# Minibinder variants against archaeal prefoldin subunit alpha

Target, prefoldin subunit alpha from Archaea: MDSPHDIQMQELQQGLQGLQEQLQLLQRQKNELDHLTDSLTELQKNKNEDTVLVPFGAGIFVQAKIENSEKVILNVGANVVVEKNIADTLALVAKQSKELQTIEQSMQEELAHMSQQLQFLQMSQASE

Starting minibinder: SPLEEAAERSRRILRAGRPSAAEDLRRVIEEARRAGVERRDLLVALTRVFQAEGQMPLLLYLMA

Backbone model:
């Protein structure tokens, strides 16, 4: 039968793992927004909309022409589809990046706190 | 608490998948803020819900 300290440490370890996984997902989301910012910036600069390559999957690309480089269509989920000009979209992505940074900072603070608790319990157990 | 209520309502709305989900989620967010929930606390709490449902882009859109 596990001691109260063993149960508490196990719960902290599971919580730490879950939080680390959430932070990894956030980092991937941040990277996606950074790539989106770069792509939108290139679209904004390119007034001549000759052929581009569209990924089809499995390393296959299709040649296409951008019909409208003034606006983009966003599908953000839950059947929300909006049309925005490039400048407004860049501003939105910048706000979303700030939100992700805020969330990440909060989760990193929680991770540090849980790590301290685990270390304290480990030291307490070792000094029995 | 208003924070826990917002998270629970959001989870139900996301799982139900109704056409009105985005409007309903906006209302949940507005009601929580009106009840005094700090924006940062709401954002962090809802992140757990929206990540679990694979809907983080929607949360970021609604909160921006």
């Amino acid at each position: 039968m596990d001691s109260p300290h063993d149960i508490q440490m196990q719960e902290l370890q599971q919580g730490l793992q879950g939080l680390q996984e959430q932070l990894q997902l956030l980092q991937r989301q941040k990277n996606e927004l950074d790539h989106l910012t770069d792509s939108l910036t290139e679209l904004q600069k390119n007034k001549n909309e000759d052929t581009v390559l569209v990924p089809f999957g499995a390393g296959i690309f299709v040649q296409a022409k951008i019909e409208n480089s003034e606006k983009v269509i966003l599908n953000v989920g839950a059947n929300v589809v909006v049309e925005k000009n490039i400048a407004d979209t860049l501003a939105l992505v910048a706000k979303q990046s700030k939100e992700l940074q805020t969330i990440e900072q909060s989760m990193q603070e929680e991770l540090a706190h849980m790590s301290q608790q685990l270390q304290f319990l480990q030291m307490s157990q070792a000094s029995e | 608490s208003p924070l826990e209520e917002a998270a629970e309502r959001s989870r139900r709305i996301l799982r139900a998948g109704r056409p009105s989900a985005a409007e309903d989620l906006r209302r949940v967010i507005e009601e929580a803020r009106r009840a005094g929930v700090e924006r940062r606390d709401l954002l962090v709490a809802l992140t757990r819900v929206f990540q679990a449902e694979g809907q983080m882009p929607l949360l970021l859109y609604l909160m921006a």

All structures and all stated effects on binding come from computational prediction, not from laboratory measurement.

## L43→R + Q51→T

This pair of helix 3 mutations gives a large predicted loss against the starting design, the initial template. In the template, L43 rests on target E99 and I103, and Q51 hydrogen-bonds to the backbone of target Q22. The variant cannot be placed reliably, perhaps because arginine brings charge to a partly nonpolar site or threonine lacks reach.

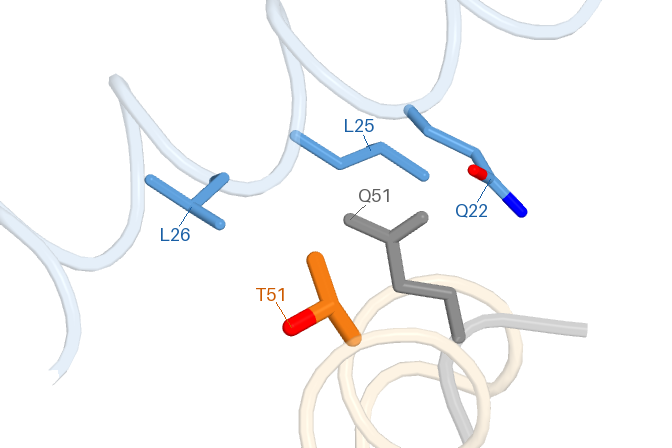
Q51→T near target Q22, L25 and L26, with the old side chain gray, the new one orange and target residues blue. Only one of the repeated predictions is pictured each time, with dashes for its possible hydrogen bonds; the discussion ignores those that don't recur across predictions.

## Q51→F + L58→F

A large loss is predicted for the two phenylalanines, with no dependable binding mode. F51 gives up glutamine's hydrogen-bonding group. L58, in helix 4, lies against target V76, G77 and A78 and makes a backbone hydrogen bond with V76, a close approach that a ring may obstruct.

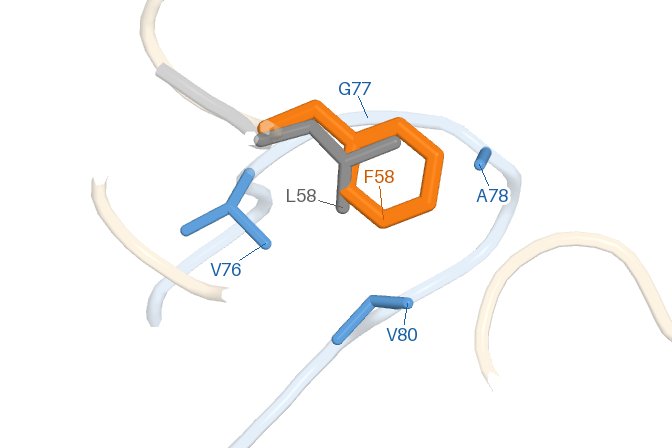
L58→F, overlaid on the template's pose, beside target V76, G77, A78 and V80.

## A21→I + R39→E

The result is a predicted loss. In helix 2, I21 packs on target A78, which alanine only grazes, but binder L58 loses that contact. In helix 3, E39 cannot keep arginine's salt bridge with target E99, a plausible cost of reversing the charge.

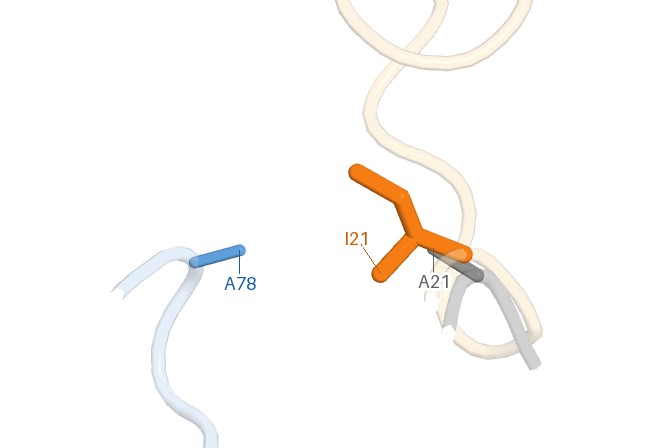
A21→I next to target A78.

## A22→T + R40→D

Predicted binding falls with this pair. Binder T22 settles against target V80, while L58 comes away from target A78. D40 keeps arginine's contact with target T102 but puts a negative charge near target E99, where repulsion is likely.

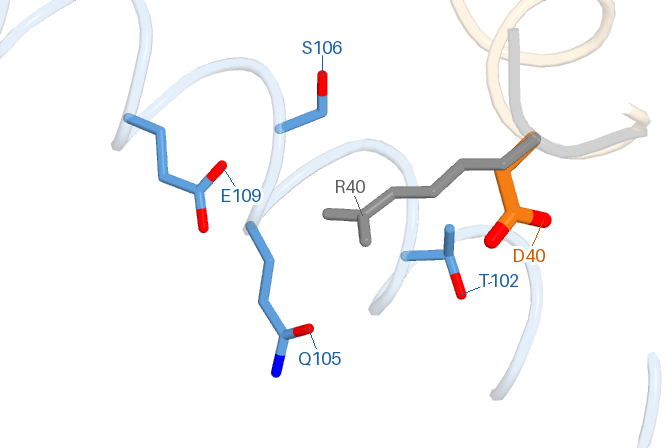
R40→D with target T102, Q105, S106 and E109.

## R40→M + T47→I + Y61→I

These three mutations bring a large predicted loss and an uncertain pose. In the template, R40 meets target T102, T47 meets I103 and M107, and Y61 of helix 4 covers V76, V80, V82 and L92. Isoleucine may cover that nonpolar patch less well, but no mutation is isolated.

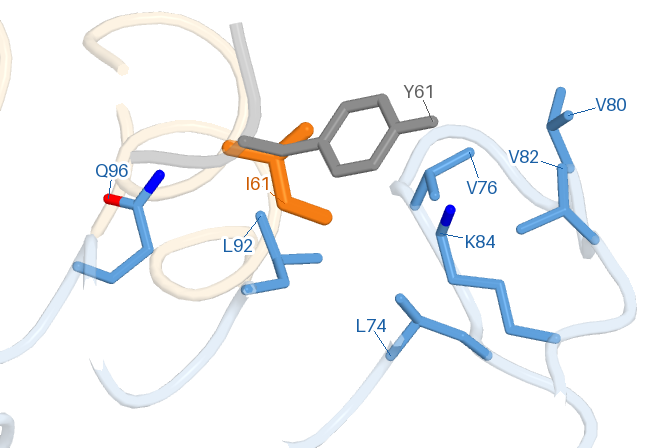
Y61→I among target residues including V76, V80, V82 and L92.

## R39→Q + L43→K

This variant shows a predicted loss. Neutral Q39 drops the salt bridge with target E99, and K43 only brushes E99, giving up leucine's packing on I103. The binder shifts, finding contacts with target A78, L26 and Q29 but losing others with T102, M107 and Q22. A lysine near E99 apparently does not make up for the original pair.

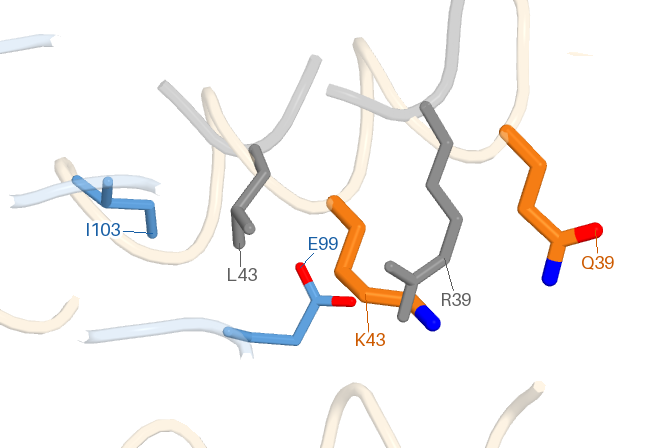
L43→K and R39→Q facing target E99 and I103.

## T47→V + Q55→S + Y61→Q

The predicted loss is large, and no trustworthy complex emerges. Valine removes the hydroxyl of binder T47, and serine shortens Q55, which only skims target V76 to A78. Glutamine replaces the Y61 ring with an amide, probably a poorer partner for the target's valines.

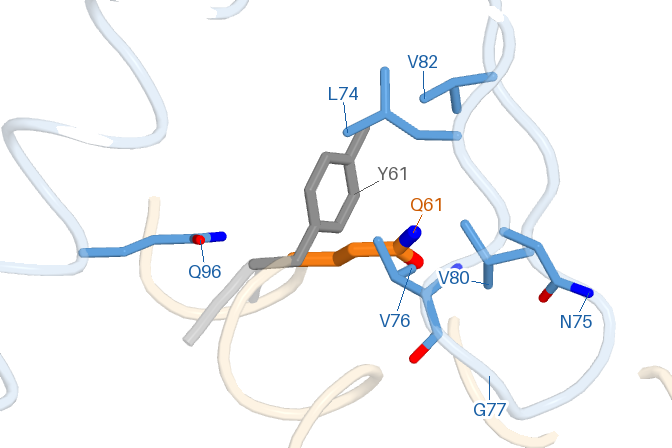
Y61→Q, superposed on the template's pose, near target V76, V80 and V82.

## R40→A + L43→F

Together these produce a large predicted loss, leaving the binder's position unresolved. Alanine is probably too short to reach target T102 as R40 does. Phenylalanine keeps position 43 nonpolar but may fit less well than leucine against target E99 and I103.

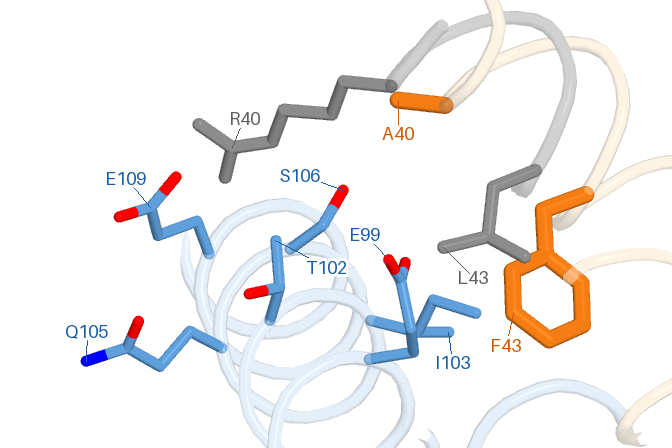
L43→F and R40→A opposite target E99, T102, I103 and S106.

## P57→W + L60→Y

Two aromatic residues in helix 4 lead to a large predicted loss. Template P57 lightly touches target Q29, V76 and Q96, while L60 nestles against Q29, Q96 and L100. Crowding is plausible, although the pose is too uncertain to confirm it.

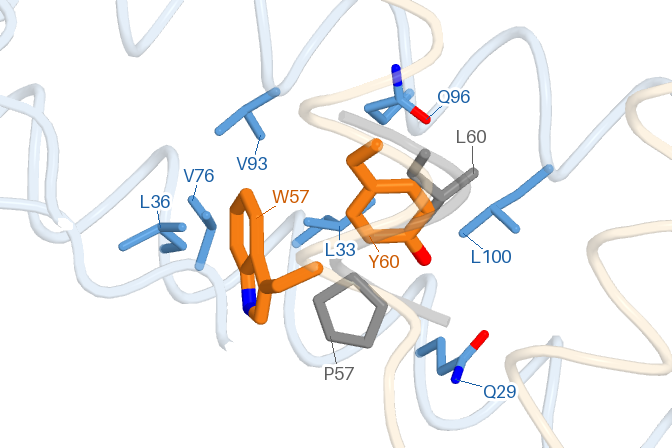
L60→Y and P57→W amid target Q29, L33, V76, Q96 and L100.

## L58→V + Y61→E + A64→L

Here the prediction is a large loss, without a credible docking. V58 shortens the side chain that meets target V76 to A78, and E61 brings charge to the valine patch. L64 enlarges the terminal residue that rests on target K95. Any of these could contribute.

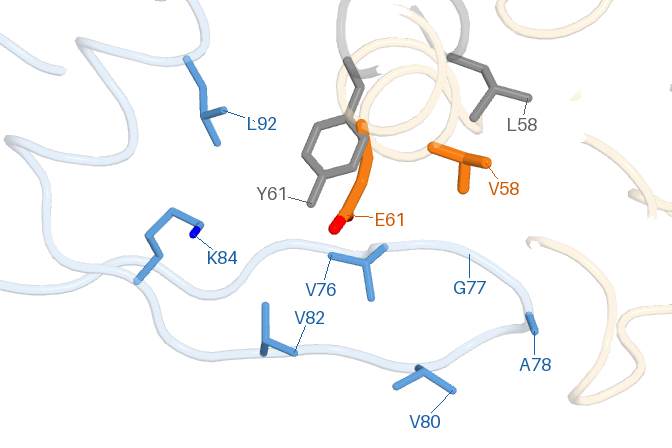
Y61→E and L58→V by target V76, A78, V80, V82 and L92.

## S10→A + A64→S

This exchange yields a predicted gain and becomes the template. Position 10, in helix 1, has no lasting target contact either way, and S64 lies against target K95 as alanine does. Binder R48 picks up packing on target Q22. Alanine may stabilize helix 1, but the contacts offer little explanation.

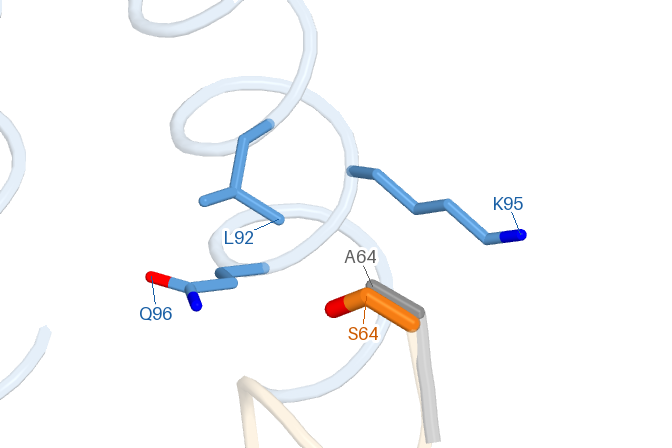
A64→S near target L92, K95 and Q96.

## A22→G + L58→A + L60→I

Relative to the new template, these mutations cause a large predicted loss and no reliable pose. Glycine may loosen helix 2, and A58 removes most of the side chain touching target V76 and A78. I60 moves the branch point of a residue fitted against target Q29, Q96 and L100.

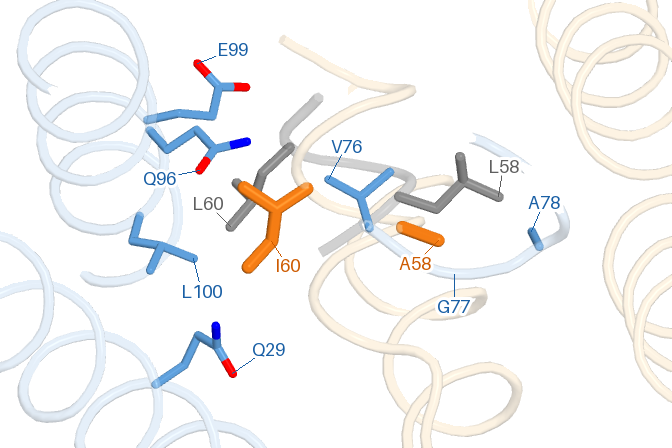
L58→A and L60→I with target Q29, V76, A78, Q96 and L100.

## V44→L + R48→Q

A predicted loss follows from these helix 3 mutations. L44 packs on target S106 and M107, which valine scarcely reaches, and Q48 retains arginine's contact with target Q22. The contacts do not account for the loss, though removing a positive charge near an acidic target helix may matter.

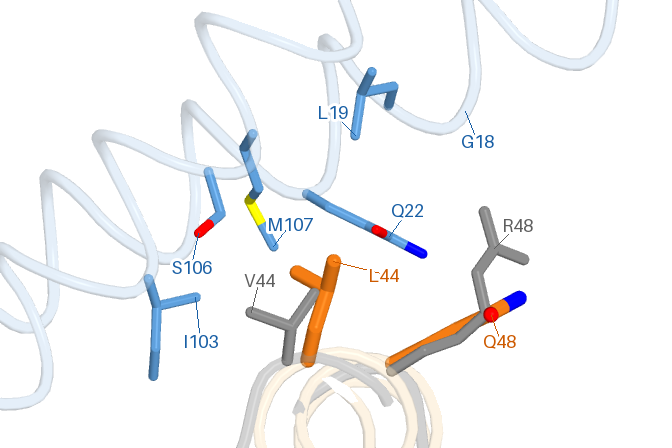
V44→L and R48→Q near target Q22, I103, S106 and M107.

## T47→W + Q51→N

The pair delivers a predicted gain and is carried forward as the template. W47 keeps threonine's contacts with target I103 and M107, extends to Q22, L25, L26 and Q29, and hydrogen-bonds to Q29. N51 stays on target L25 and trades its hydrogen bond with the Q22 backbone for one with Q29. Binder L43 also gains packing on target T102, and P57 on V76.

The indole seems well suited to spanning two target helices, and the shorter amide may leave it room. Neither mutation is tested alone.

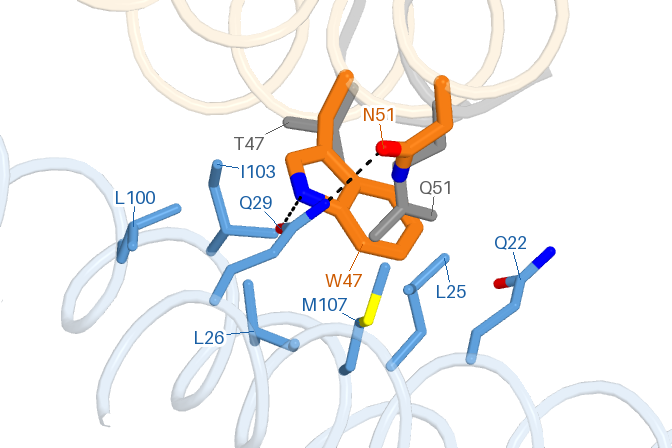
T47→W and N51 replacing Q51, among target Q22, L25, L26, Q29, I103 and M107.

## L43→G + V44→T + Y61→K

This combination incurs a large predicted loss, and its placement is unreliable. Glycine removes the side chain packed on target E99, T102 and I103, while T44 adds a hydroxyl where valine meets I103. K61 replaces the ring on the valine patch. Reduced nonpolar packing is a likely cause.

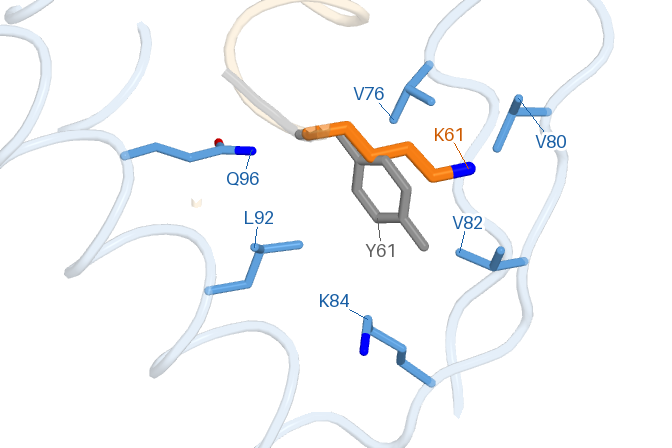
Y61→K, laid onto the template's pose, near target V76, V80, V82 and L92.

## R18→G + M56→F + L59→F

With these mutations comes a predicted gain, and the variant takes over as template. In helix 4, F56 keeps methionine's contact with target Q29 and adds L100, while F59 reaches target I103, where leucine has no stable contact. Loop residue G18 just grazes target N79, whereas arginine has no steady partner. Binder R40 gains a hydrogen bond to target S106, and Y61 leaves L92. The rings plausibly help by covering more nonpolar surface, though the three effects cannot be separated.

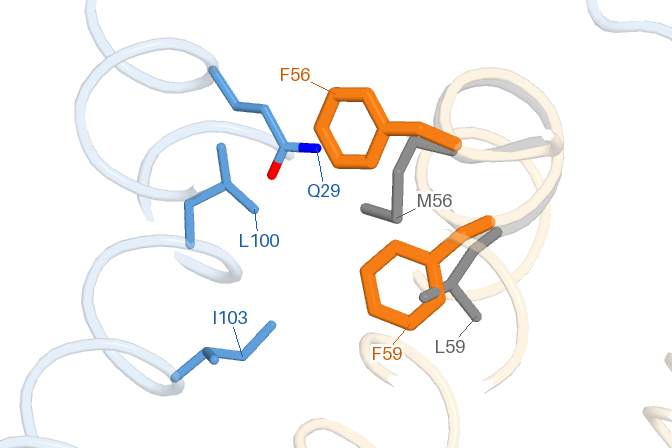
M56→F and L59→F against target Q29, L100 and I103.

## P57→L + Y61→R

Predicted binding is essentially unchanged, so the template stays. L57 contacts target N75 instead of V76, and R61 keeps only V76 of tyrosine's three valines. Binder L58 loses its backbone hydrogen bond, and L60 its contact with target L100. The contacts do not explain why this is tolerated, but tyrosine appears replaceable in this setting.

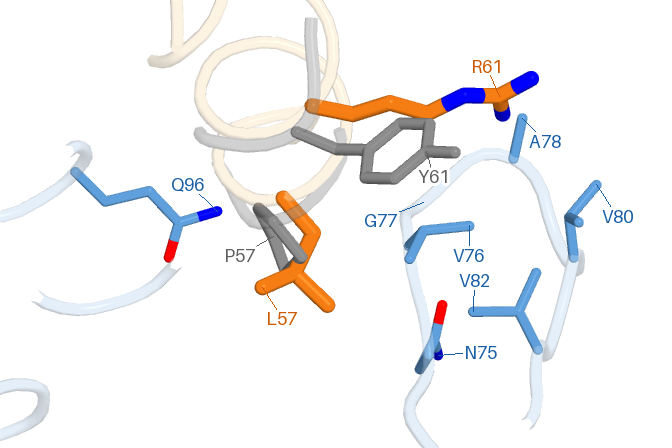
Y61→R and P57→L near target N75, V76, V80 and V82.

## Final design and target preferences

The best design carries S10→A + R18→G + T47→W + Q51→N + M56→F + L59→F + A64→S. It shows a large predicted gain over the start and has a confidently modelled interface.

Final sequence: SPLEEAAERARRILRAGGPSAAEDLRRVIEEARRAGVERRDLLVALWRVFNAEGQFPLFLYLMS

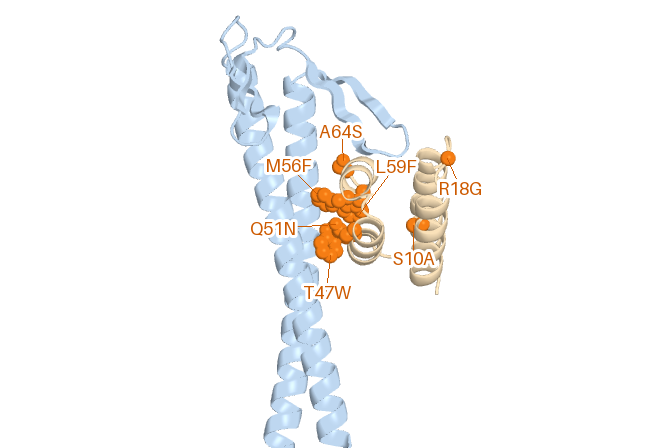
The final complex, with the target pale blue, the binder pale orange and side chains that differ from the start as orange spheres.

The predictions favor an interface carried by binder helices 3 and 4, although every preference rests on combined mutations. At its center, they favor tryptophan at 47, spanning target L25, L26, I103 and M107, with asparagine at 51 sharing hydrogen bonds to Q29. Phenylalanines at 56 and 59 cover target L100 and I103. Leucine is preferred at 43, 58 and 60, where every variant with a replacement shows a predicted loss. Tyrosine at 61 suits target V76, V80 and V82, though arginine is tolerated alongside L57.

Around this core, the predictions favor arginines at 39, 40 and 48, which in the final model pair with target E99, E109 and E110, respectively. They disfavor acidic residues near E99, charge at 43, and changes in the size or branching of the three leucines.